# Shaping an antibody against a DUF2283 protein

The target is a DUF2283 domain-containing protein from Anaerobutyricum hallii, or possibly a single domain of it.

Target sequence: MIQVKNYSYYYDKKYDDLLITFNARIPTYSDEVHNNIYLIYSEEDDSVIGTQIMYFKKRSLETLKKYLPRFLFDTVEELKLEVE

The binder is an antibody Fv, numbered sequentially along each chain.

Starting design: VH: EVQLQESGPSLVKPSQTLSLTCSVTGDSLDNYPWSWIRKFPGNKLEYMGYIVNERVIHYHPSLKSRISITRDTSKNQYYLQLNSVTTEDTATYYCARRTSAYWGQGTSVTVSS VL: DIVLTQSPATLSVTPGDSVSLSCRASQSISNRLHWYQQKSHESPRLLIKYATTLESGIPSRFSGSGSGTDFTLSINSVETEDFGMYFCQQNYNQSLTFGGGTKLEIK

Modelled complex:
């Protein structure tokens, strides 16, 4: 099943820091699931609604696939090619 | 509608491994953390742990040496394994979405010779 | 571990009474405190999430208050269906924990 999802992202070129959110209008909390990789959760229902990845371009896709839910990994894979 | 259902043995002998399955319908495992919780005789609840994905799993510290939570997204199921059980592991075991209204019905497990 | 201490352990009341159940955290957990009800032979039922937010389908006689370390579940005019166990639970960190429970029983 293929889903089209609305998301926002911000990439800080200076620090190589990527932030992705699928619902930026609700309160969230985060959990560091691997060194400098965070999952972002909705306070509303604990769903995974984003990620923050530091040192984004220096990380392998193999590492990112291990720690991210599939829908986030698919988005991150696309962004690896698009951000400078 | 989200539904969770536990399955597995109701009787396990001491020193064996307790293995339980949670079957989930109405949600994808990928979208939420999924939990195992147990209730002891005497009405005490223990949060055993939760799984986000194959690499991101959190366990109660007292169980960390003997617990394993895994999942199979193709079957939309997640699993509990508890090794080296004793009679103190006798409890009703629940699967649940993390901090949510969605719980399974519970399955009673007795550890006895 | 964040320890949640519930009091009283048992609360005996007559239907129609209004009651308050206490949950105290061993450290500040902001609003990350949730309340569950469990009746005999049933799964736990979420009543209140994030200290004060009433879960959909829960009667308005239930309410929650507090933040930080001290939290209260209030039941305004207890009904016979409300008797059972009440648990608080925190998700402030990765080590989710439950309180020891309060038994609400008929006097």
């Amino acid at each position: 099943m293929i889903q089209v999802k609305n998301y926002s992202y911000y990439y800080d070129k200076k620090y190589d820091d990527l932030l992705i959110t699928f619902n930026a209008r609700i309160p969230t909390y985060s959990d560091e699931v691997h060194n400098n990789i965070y999952l972002i959760y909705s306070e509303e229902d604990d769903s995974v609604i984003g990620t923050q990845i530091m040192y984004f371009k220096k990380r392998s896709l193999e590492t990112l696939k291990k720690y991210l839910p599939r829908f986030l990994f698919d988005t991150v894979e696309e962004l690896k090619l698009e951000v400078e | 509608e989200v539904q969770l259902q536990e399955s597995g043995p109701s009787l396990v002998k001491p020193s064996q491994t307790l293995s339980l399955t949670c079957s989930v319908t109405g949600d994808s495992l990928d979208n939420y953390p999924w939990s195992w919780i147990r209730k002891f005789p005497g009405n005490k609840l223990e949060y055993m742990g939760y799984i986000v994905n194959e690499r991101v799993i959190h366990y109660h510290p007292s169980l960390k040496s003997r617990i394993s939570i895994t999942r199979d997204t193709s079957k939309n199921q997640y699993y509990l394994q508890l090794n080296s059980v004793t009679t103190e592991d006798t409890a009703t075991y629940y699967c649940a979405r993390r901090t949510s209204a969605y719980w399974g019905q519970g399955t009673s497990v007795t550890v006895s010779s | 571990d964040i320890v949640l201490t519930q009091s009283p352990a048992t609360l005996s009341v007559t239907p129609g009474d209004s009651v308050s159940l206490s949950c105290r955290a061993s450290q500040s957990i902001s609003n990350r405190l949730h309340w569950y009800q469990q009746k005999s032979h049933e799964s736990p039922r979420l009543l209140i999430k994030y200290a004060t937010t009433l879960e959909s389908g829960i009667p308005s006689r239930f309410s929650g208050s507090g933040s930080g370390t001290d939290f209260t579940l209030s039941i305004n005019s207890v009904e016979t269906e409300d008797f059972g166990m009440y648990f608080c639970q925190q998700n402030y960190n990765q080590s989710l924990t439950f309180g020891g429970g309060t038994k609400l029983e008929i006097k």

The site on the target spans strands carrying Tyr29 to Val33, Leu39 and Tyr41, an acidic loop from Glu43 to Val48, and a partly helical stretch from Lys66 to Phe71. Every structure and binding effect described here is computed, and none has been measured. Each round edits the working design, the best so far, and is compared with it.

## The heavy-chain loops and CDR-L1

What happens when heavy-chain CDR-H3 receives T99Y? The design is predicted to bind worse. Thr99 hydrogen-bonds to the target's Asp46, whereas the tyrosine version yields no reliable model of the complex. A large ring may be hard to fit here, and threonine stays.

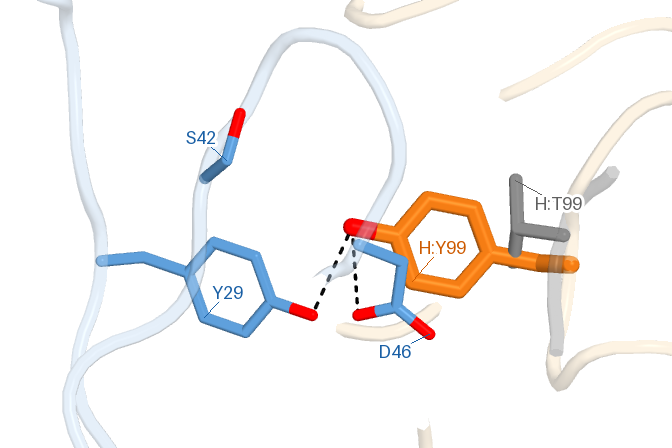
Heavy-chain T99Y near target Tyr29, Ser42 and Asp46, with the old side chain in gray, the new one in orange and target residues in blue. Each close-up shows one of several predicted models, with close polar atoms joined by dashes; the discussion ignores those that don't recur across predictions.

How does heavy-chain D30N, in CDR-H1, fare? It is disfavored by the calculation and dropped. Asp30 hydrogen-bonds to the backbone of target Arg70. Asparagine keeps the shape but gives up the charge, which might matter beside an arginine, though no dependable binding arrangement emerges to confirm this.

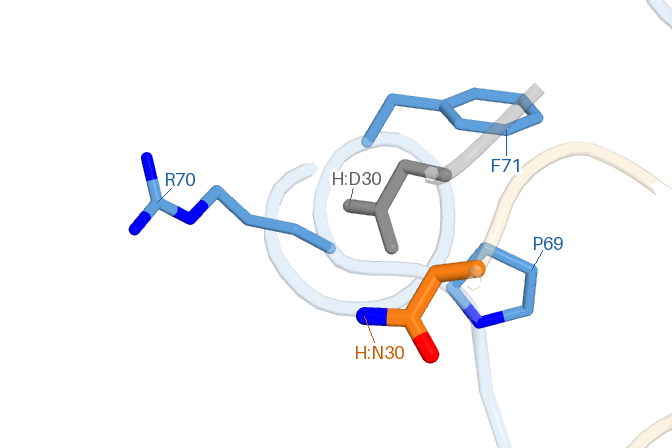
Heavy-chain D30N with target Pro69, Arg70 and Phe71.

What about light-chain R32K, in CDR-L1? This edit is predicted to be deleterious. Arg32 lies against target Tyr29, and with lysine the complex cannot be placed with confidence. Both residues are positive, so the useful feature may be arginine's flat guanidinium group, which suits an aromatic neighbor. Arginine is retained.

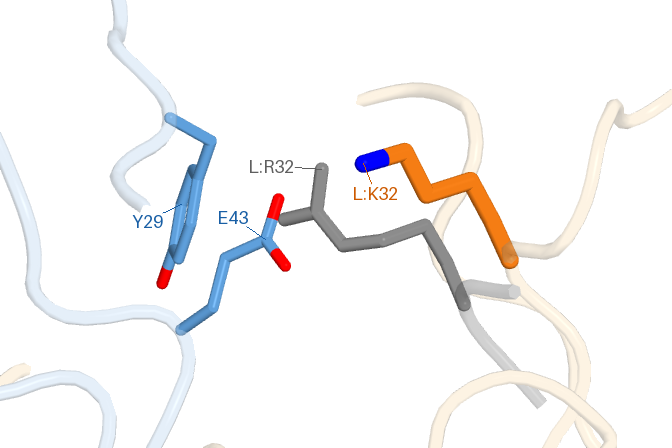
Light-chain R32K with target Tyr29 and Glu43.

What comes of pairing heavy-chain P33L in CDR-H1 with heavy-chain N53S in CDR-H2? The pair underperforms in silico and is discarded. Pro33 rests on target Tyr41, and Asn53 hydrogen-bonds to the backbone of target Tyr67. Leucine removes proline's rigidity and serine has a shorter reach, but the resulting model is too uncertain to blame either.

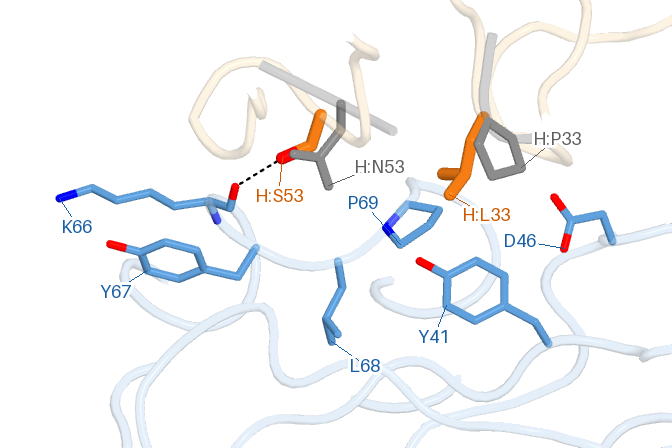
Heavy-chain P33L and N53S with target Tyr41, Asp46 and Lys66 to Pro69.

## CDR-H2 and the surrounding loops

What follows from heavy-chain R55N in CDR-H2 together with light-chain Y50F in CDR-L2? The combination is predicted to bind far better and becomes the working design. Heavy-chain Arg55 holds its positive charge close to target Lys66. Asparagine removes that likely repulsion, stays against Lys66 and Tyr67, and hydrogen-bonds to the Lys66 backbone. Light-chain Phe50 gives up tyrosine's hydrogen bonds to target Asp46 and the Glu43 backbone, and lies against Tyr29 and Glu43.

Other contacts shift too. Heavy-chain Asn31 meets target Phe71, and heavy-chain Tyr32 and Pro33 meet Asp46. Hydrogen bonds from heavy-chain Arg98 to Tyr29 and from light-chain Asn91 to Asp46 disappear. This round alone cannot divide the credit between the edits.

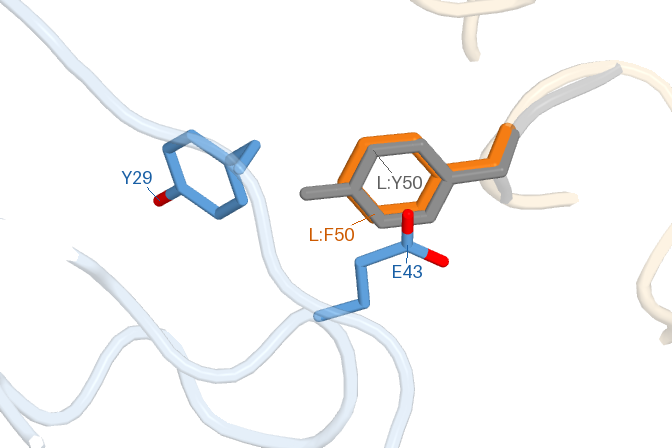
Light-chain Y50F with target Tyr29 and Glu43, the old binder overlaid on the new pose.

How does the design respond to heavy-chain Y32Q, in CDR-H1? The edit is predicted to be severely damaging. Tyr32 spreads across target Asp45, Asp46 and Ser47, while glutamine touches only Ser47. The broad ring probably covers this loop in a way that a slim, flexible chain cannot, so tyrosine stays.

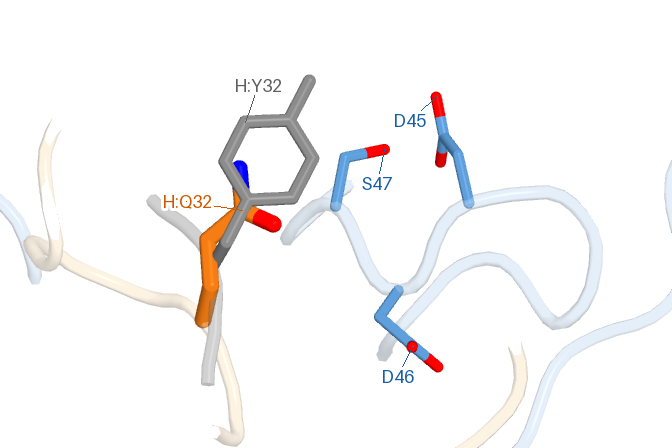
Heavy-chain Y32Q with target Asp45, Asp46 and Ser47.

What does Y50F do on the heavy chain, in CDR-H2? It is favored by the calculation and carried forward. Either ring only grazes target Asp31, so the direct contacts do not explain the gain. Nearby heavy-chain Val52 comes to rest against target Tyr41, which suggests that removing the hydroxyl lets the loop settle differently.

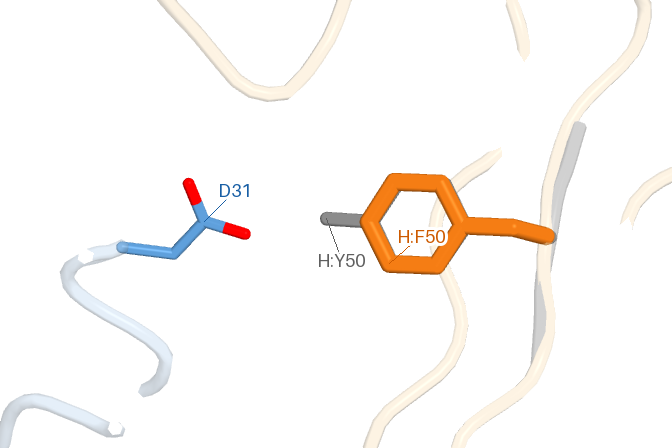
Heavy-chain Y50F with target Asp31.

And light-chain Q94L, in CDR-L3? This design is predicted to bind much worse and is set aside. Gln94 touches target Asp31 and hydrogen-bonds to the backbone of Glu32. Leucine keeps the touch, but its side chain cannot form that bond. Light-chain Arg32 gains a hydrogen bond to the target Ser30 backbone, while heavy-chain Val52, Val56 and Arg98 lose contact with Tyr41, Leu39 and Tyr29, respectively. The glutamine may help position the whole Fv along the strand.

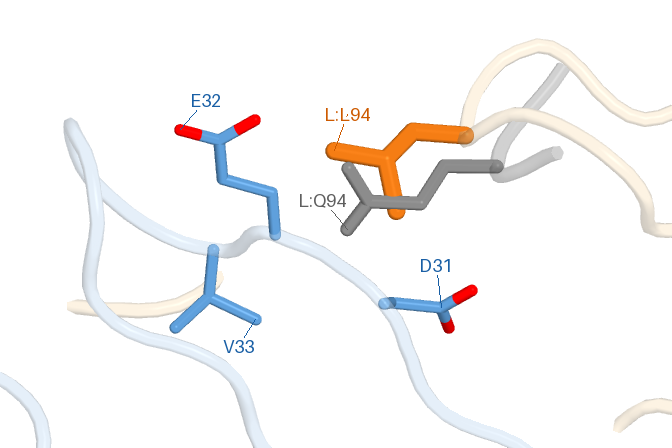
Light-chain Q94L with target Asp31, Glu32 and Val33.

Where does heavy-chain N53L lead? It is predicted to be beneficial and joins the working design. By this stage Asn53 only brushes the target between Lys66 and Pro69. Leucine nestles against Tyr67, Leu68 and Pro69, a largely nonpolar patch that suits a hydrocarbon side chain. That fit appears to outweigh the loss of heavy-chain Asn55's hydrogen bond to the Lys66 backbone and of heavy-chain Val56's contact with Leu39.

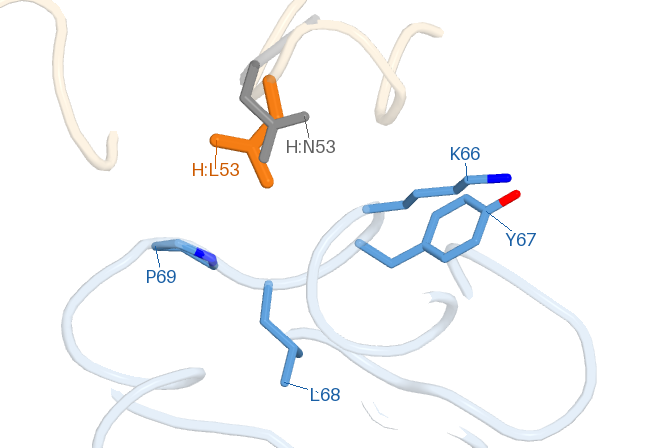
Heavy-chain N53L with target Lys66, Tyr67, Leu68 and Pro69.

## CDR-H3 and the edges of the site

What is the effect of heavy-chain T99H? It underperforms in silico, and threonine remains. Like Thr99, histidine hydrogen-bonds to target Asp46 through backbone and side chain, and it also presses against Tyr29 and Asp46. These added contacts do not explain the decline, although the earlier tyrosine result suggests that rings fit poorly here.

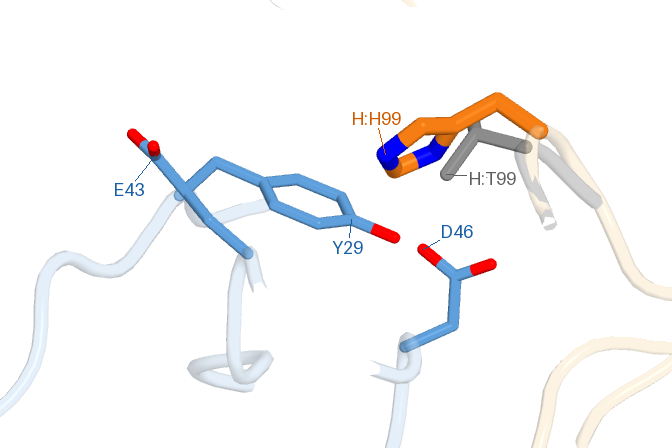
Heavy-chain T99H with target Tyr29, Glu43 and Asp46.

How about heavy-chain T99A? It is predicted to be neutral, so the working design is unchanged. Alanine loses threonine's hydrogen bonding to target Asp46 and hardly reaches that residue. Those bonds seem to bring little net benefit, perhaps because the aspartate could equally well bond to water.

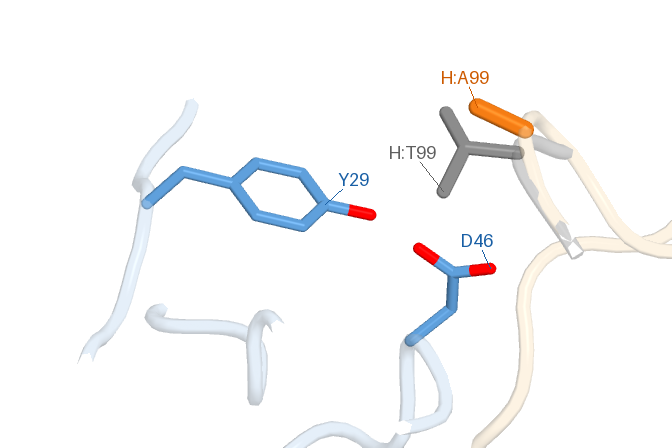
Heavy-chain T99A with target Tyr29 and Asp46.

What results from heavy-chain N55L combined with light-chain Q94K? The pair is disfavored by the calculation and left behind. Leu55 trades asparagine's contact with target Lys66 for Leu68 and Pro69 while keeping Tyr67. Heavy-chain Leu53 in turn leaves Tyr67 and Leu68 and meets Phe71, as though the leucines compete for the same patch. Lys94 stays against target Asp31 and makes a backbone hydrogen bond to it, but loses glutamine's bond to Glu32.

Elsewhere, heavy-chain Asn31 and Val52 gain interactions with target Val48, and heavy-chain Tyr32 loses touch with Asp46. Either edit could be responsible for the decline.

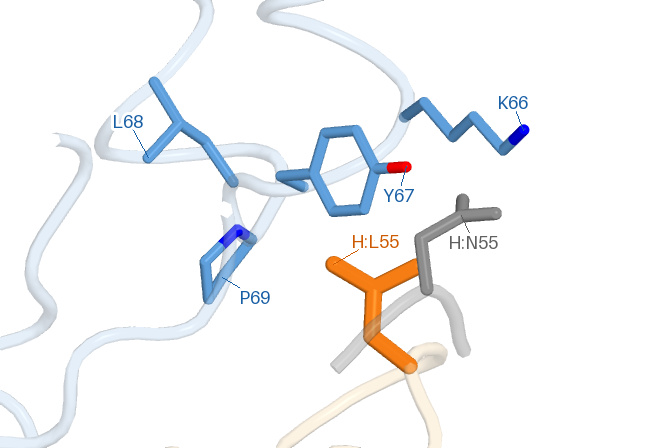
Heavy-chain N55L with target Lys66 to Pro69, the old binder overlaid on the new pose.

What does heavy-chain T99I bring? It is predicted to be advantageous and enters the working design. Isoleucine sits against target Asp46 without threonine's hydrogen bonds, and its neighbors rearrange. Heavy-chain Arg98 forms a salt bridge with Asp46 and swaps simple contact with Tyr29 for a hydrogen bond. Heavy-chain Tyr32 leaves Asp46 and hydrogen-bonds to Asp45, while heavy-chain Arg97 loses its bond to the Asp45 backbone.

A reading that fits all the variants at position 99 is that shape matters more than hydrogen bonding. Rings are awkward, small residues are adequate, and a branched aliphatic chain fills the space while leaving Asp46 available to Arg98.

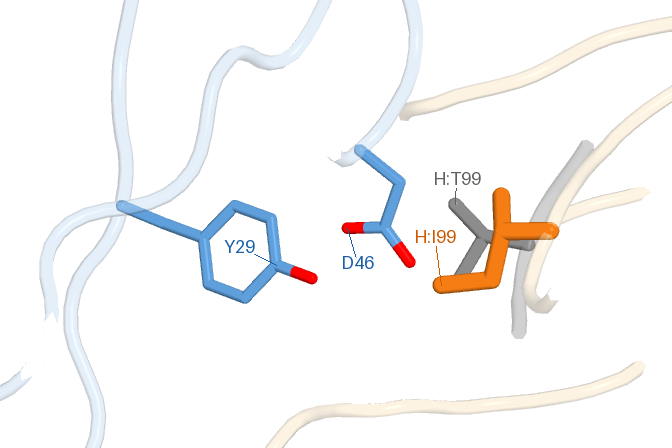
Heavy-chain T99I with target Tyr29 and Asp46.

## CDR-H2 and CDR-L2

How is heavy-chain V52K received? It is predicted to be strongly deleterious, and valine stays. Val52 makes only glancing contact with target Leu39, Tyr41 and Val48, yet lysine leaves no trustworthy model of the complex. A long, charged chain probably has neither room nor a partner among these mostly nonpolar residues.

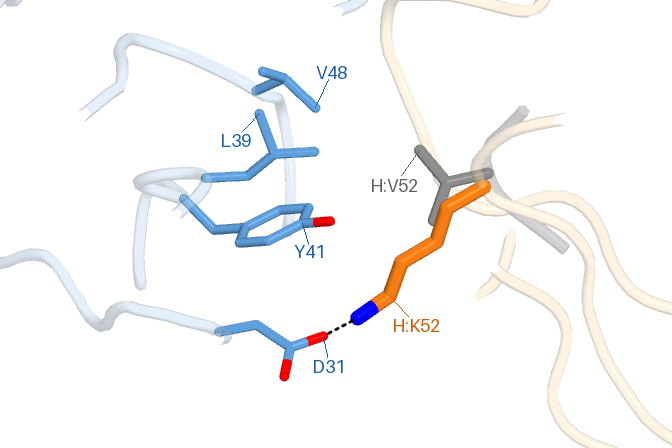
Heavy-chain V52K with target Asp31, Leu39, Tyr41 and Val48.

What happens with light-chain F50Y, which restores the starting residue? It is predicted to be tolerated, with essentially no change, and phenylalanine is kept. Both rings lie against target Tyr29 and Glu43, and tyrosine does not recover its original hydrogen bonds. Heavy-chain Pro33 loses contact with Asp46, and light-chain Arg32 loses a salt bridge with Asp31. The tie suggests that heavy-chain R55N drove the earlier paired gain, although the surroundings have changed since then.

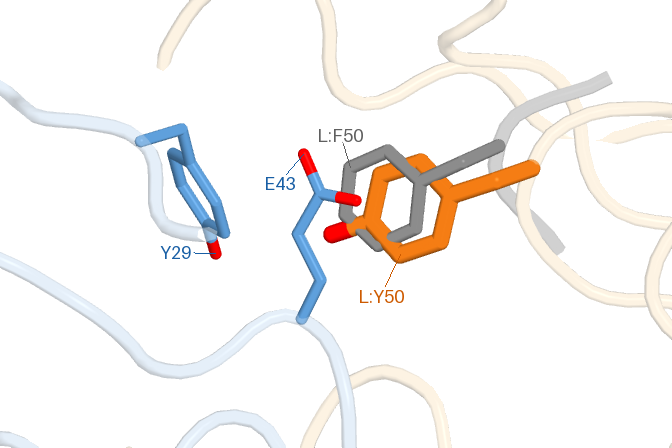
Light-chain F50Y with target Tyr29 and Glu43.

## The whole interface

The best design carries heavy-chain Y50F, N53L, R55N and T99I, plus light-chain Y50F. It is predicted to bind far better than the starting design, and its interface is modelled with confidence.

Final design: VH: EVQLQESGPSLVKPSQTLSLTCSVTGDSLDNYPWSWIRKFPGNKLEYMGFIVLENVIHYHPSLKSRISITRDTSKNQYYLQLNSVTTEDTATYYCARRISAYWGQGTSVTVSS VL: DIVLTQSPATLSVTPGDSVSLSCRASQSISNRLHWYQQKSHESPRLLIKFATTLESGIPSRFSGSGSGTDFTLSINSVETEDFGMYFCQQNYNQSLTFGGGTKLEIK

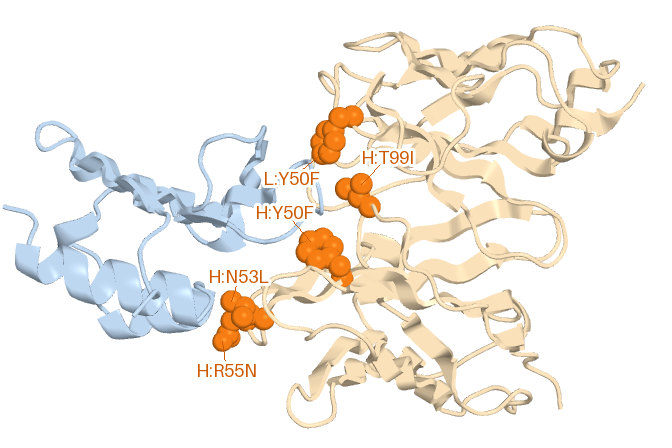
The final complex, with the target in pale blue, the binder in pale orange and the side chains that differ from the start as orange spheres.

At the target's helical stretch, the predictions favor leucine at heavy-chain 53 against Tyr67, Leu68 and Pro69, with a neutral, polar residue at heavy-chain 55 beside Lys66. Along the acidic loop, they favor the ring of heavy-chain Tyr32, a branched aliphatic residue at heavy-chain 99, and heavy-chain Arg98 linking Asp46 with Tyr29.

On the strands, they favor light-chain Arg32 by Tyr29 and Asp31, light-chain Gln94 reaching the Glu32 backbone, and either phenylalanine or tyrosine at light-chain 50. They also prefer phenylalanine at heavy-chain 50 and aspartate at heavy-chain 30, for less clear reasons.

The calculations argue against rings at heavy-chain 99, lysine at heavy-chain 52 or light-chain 32, glutamine at heavy-chain 32, leucine at light-chain 94 and, less directly, a positive charge beside the target's Lys66.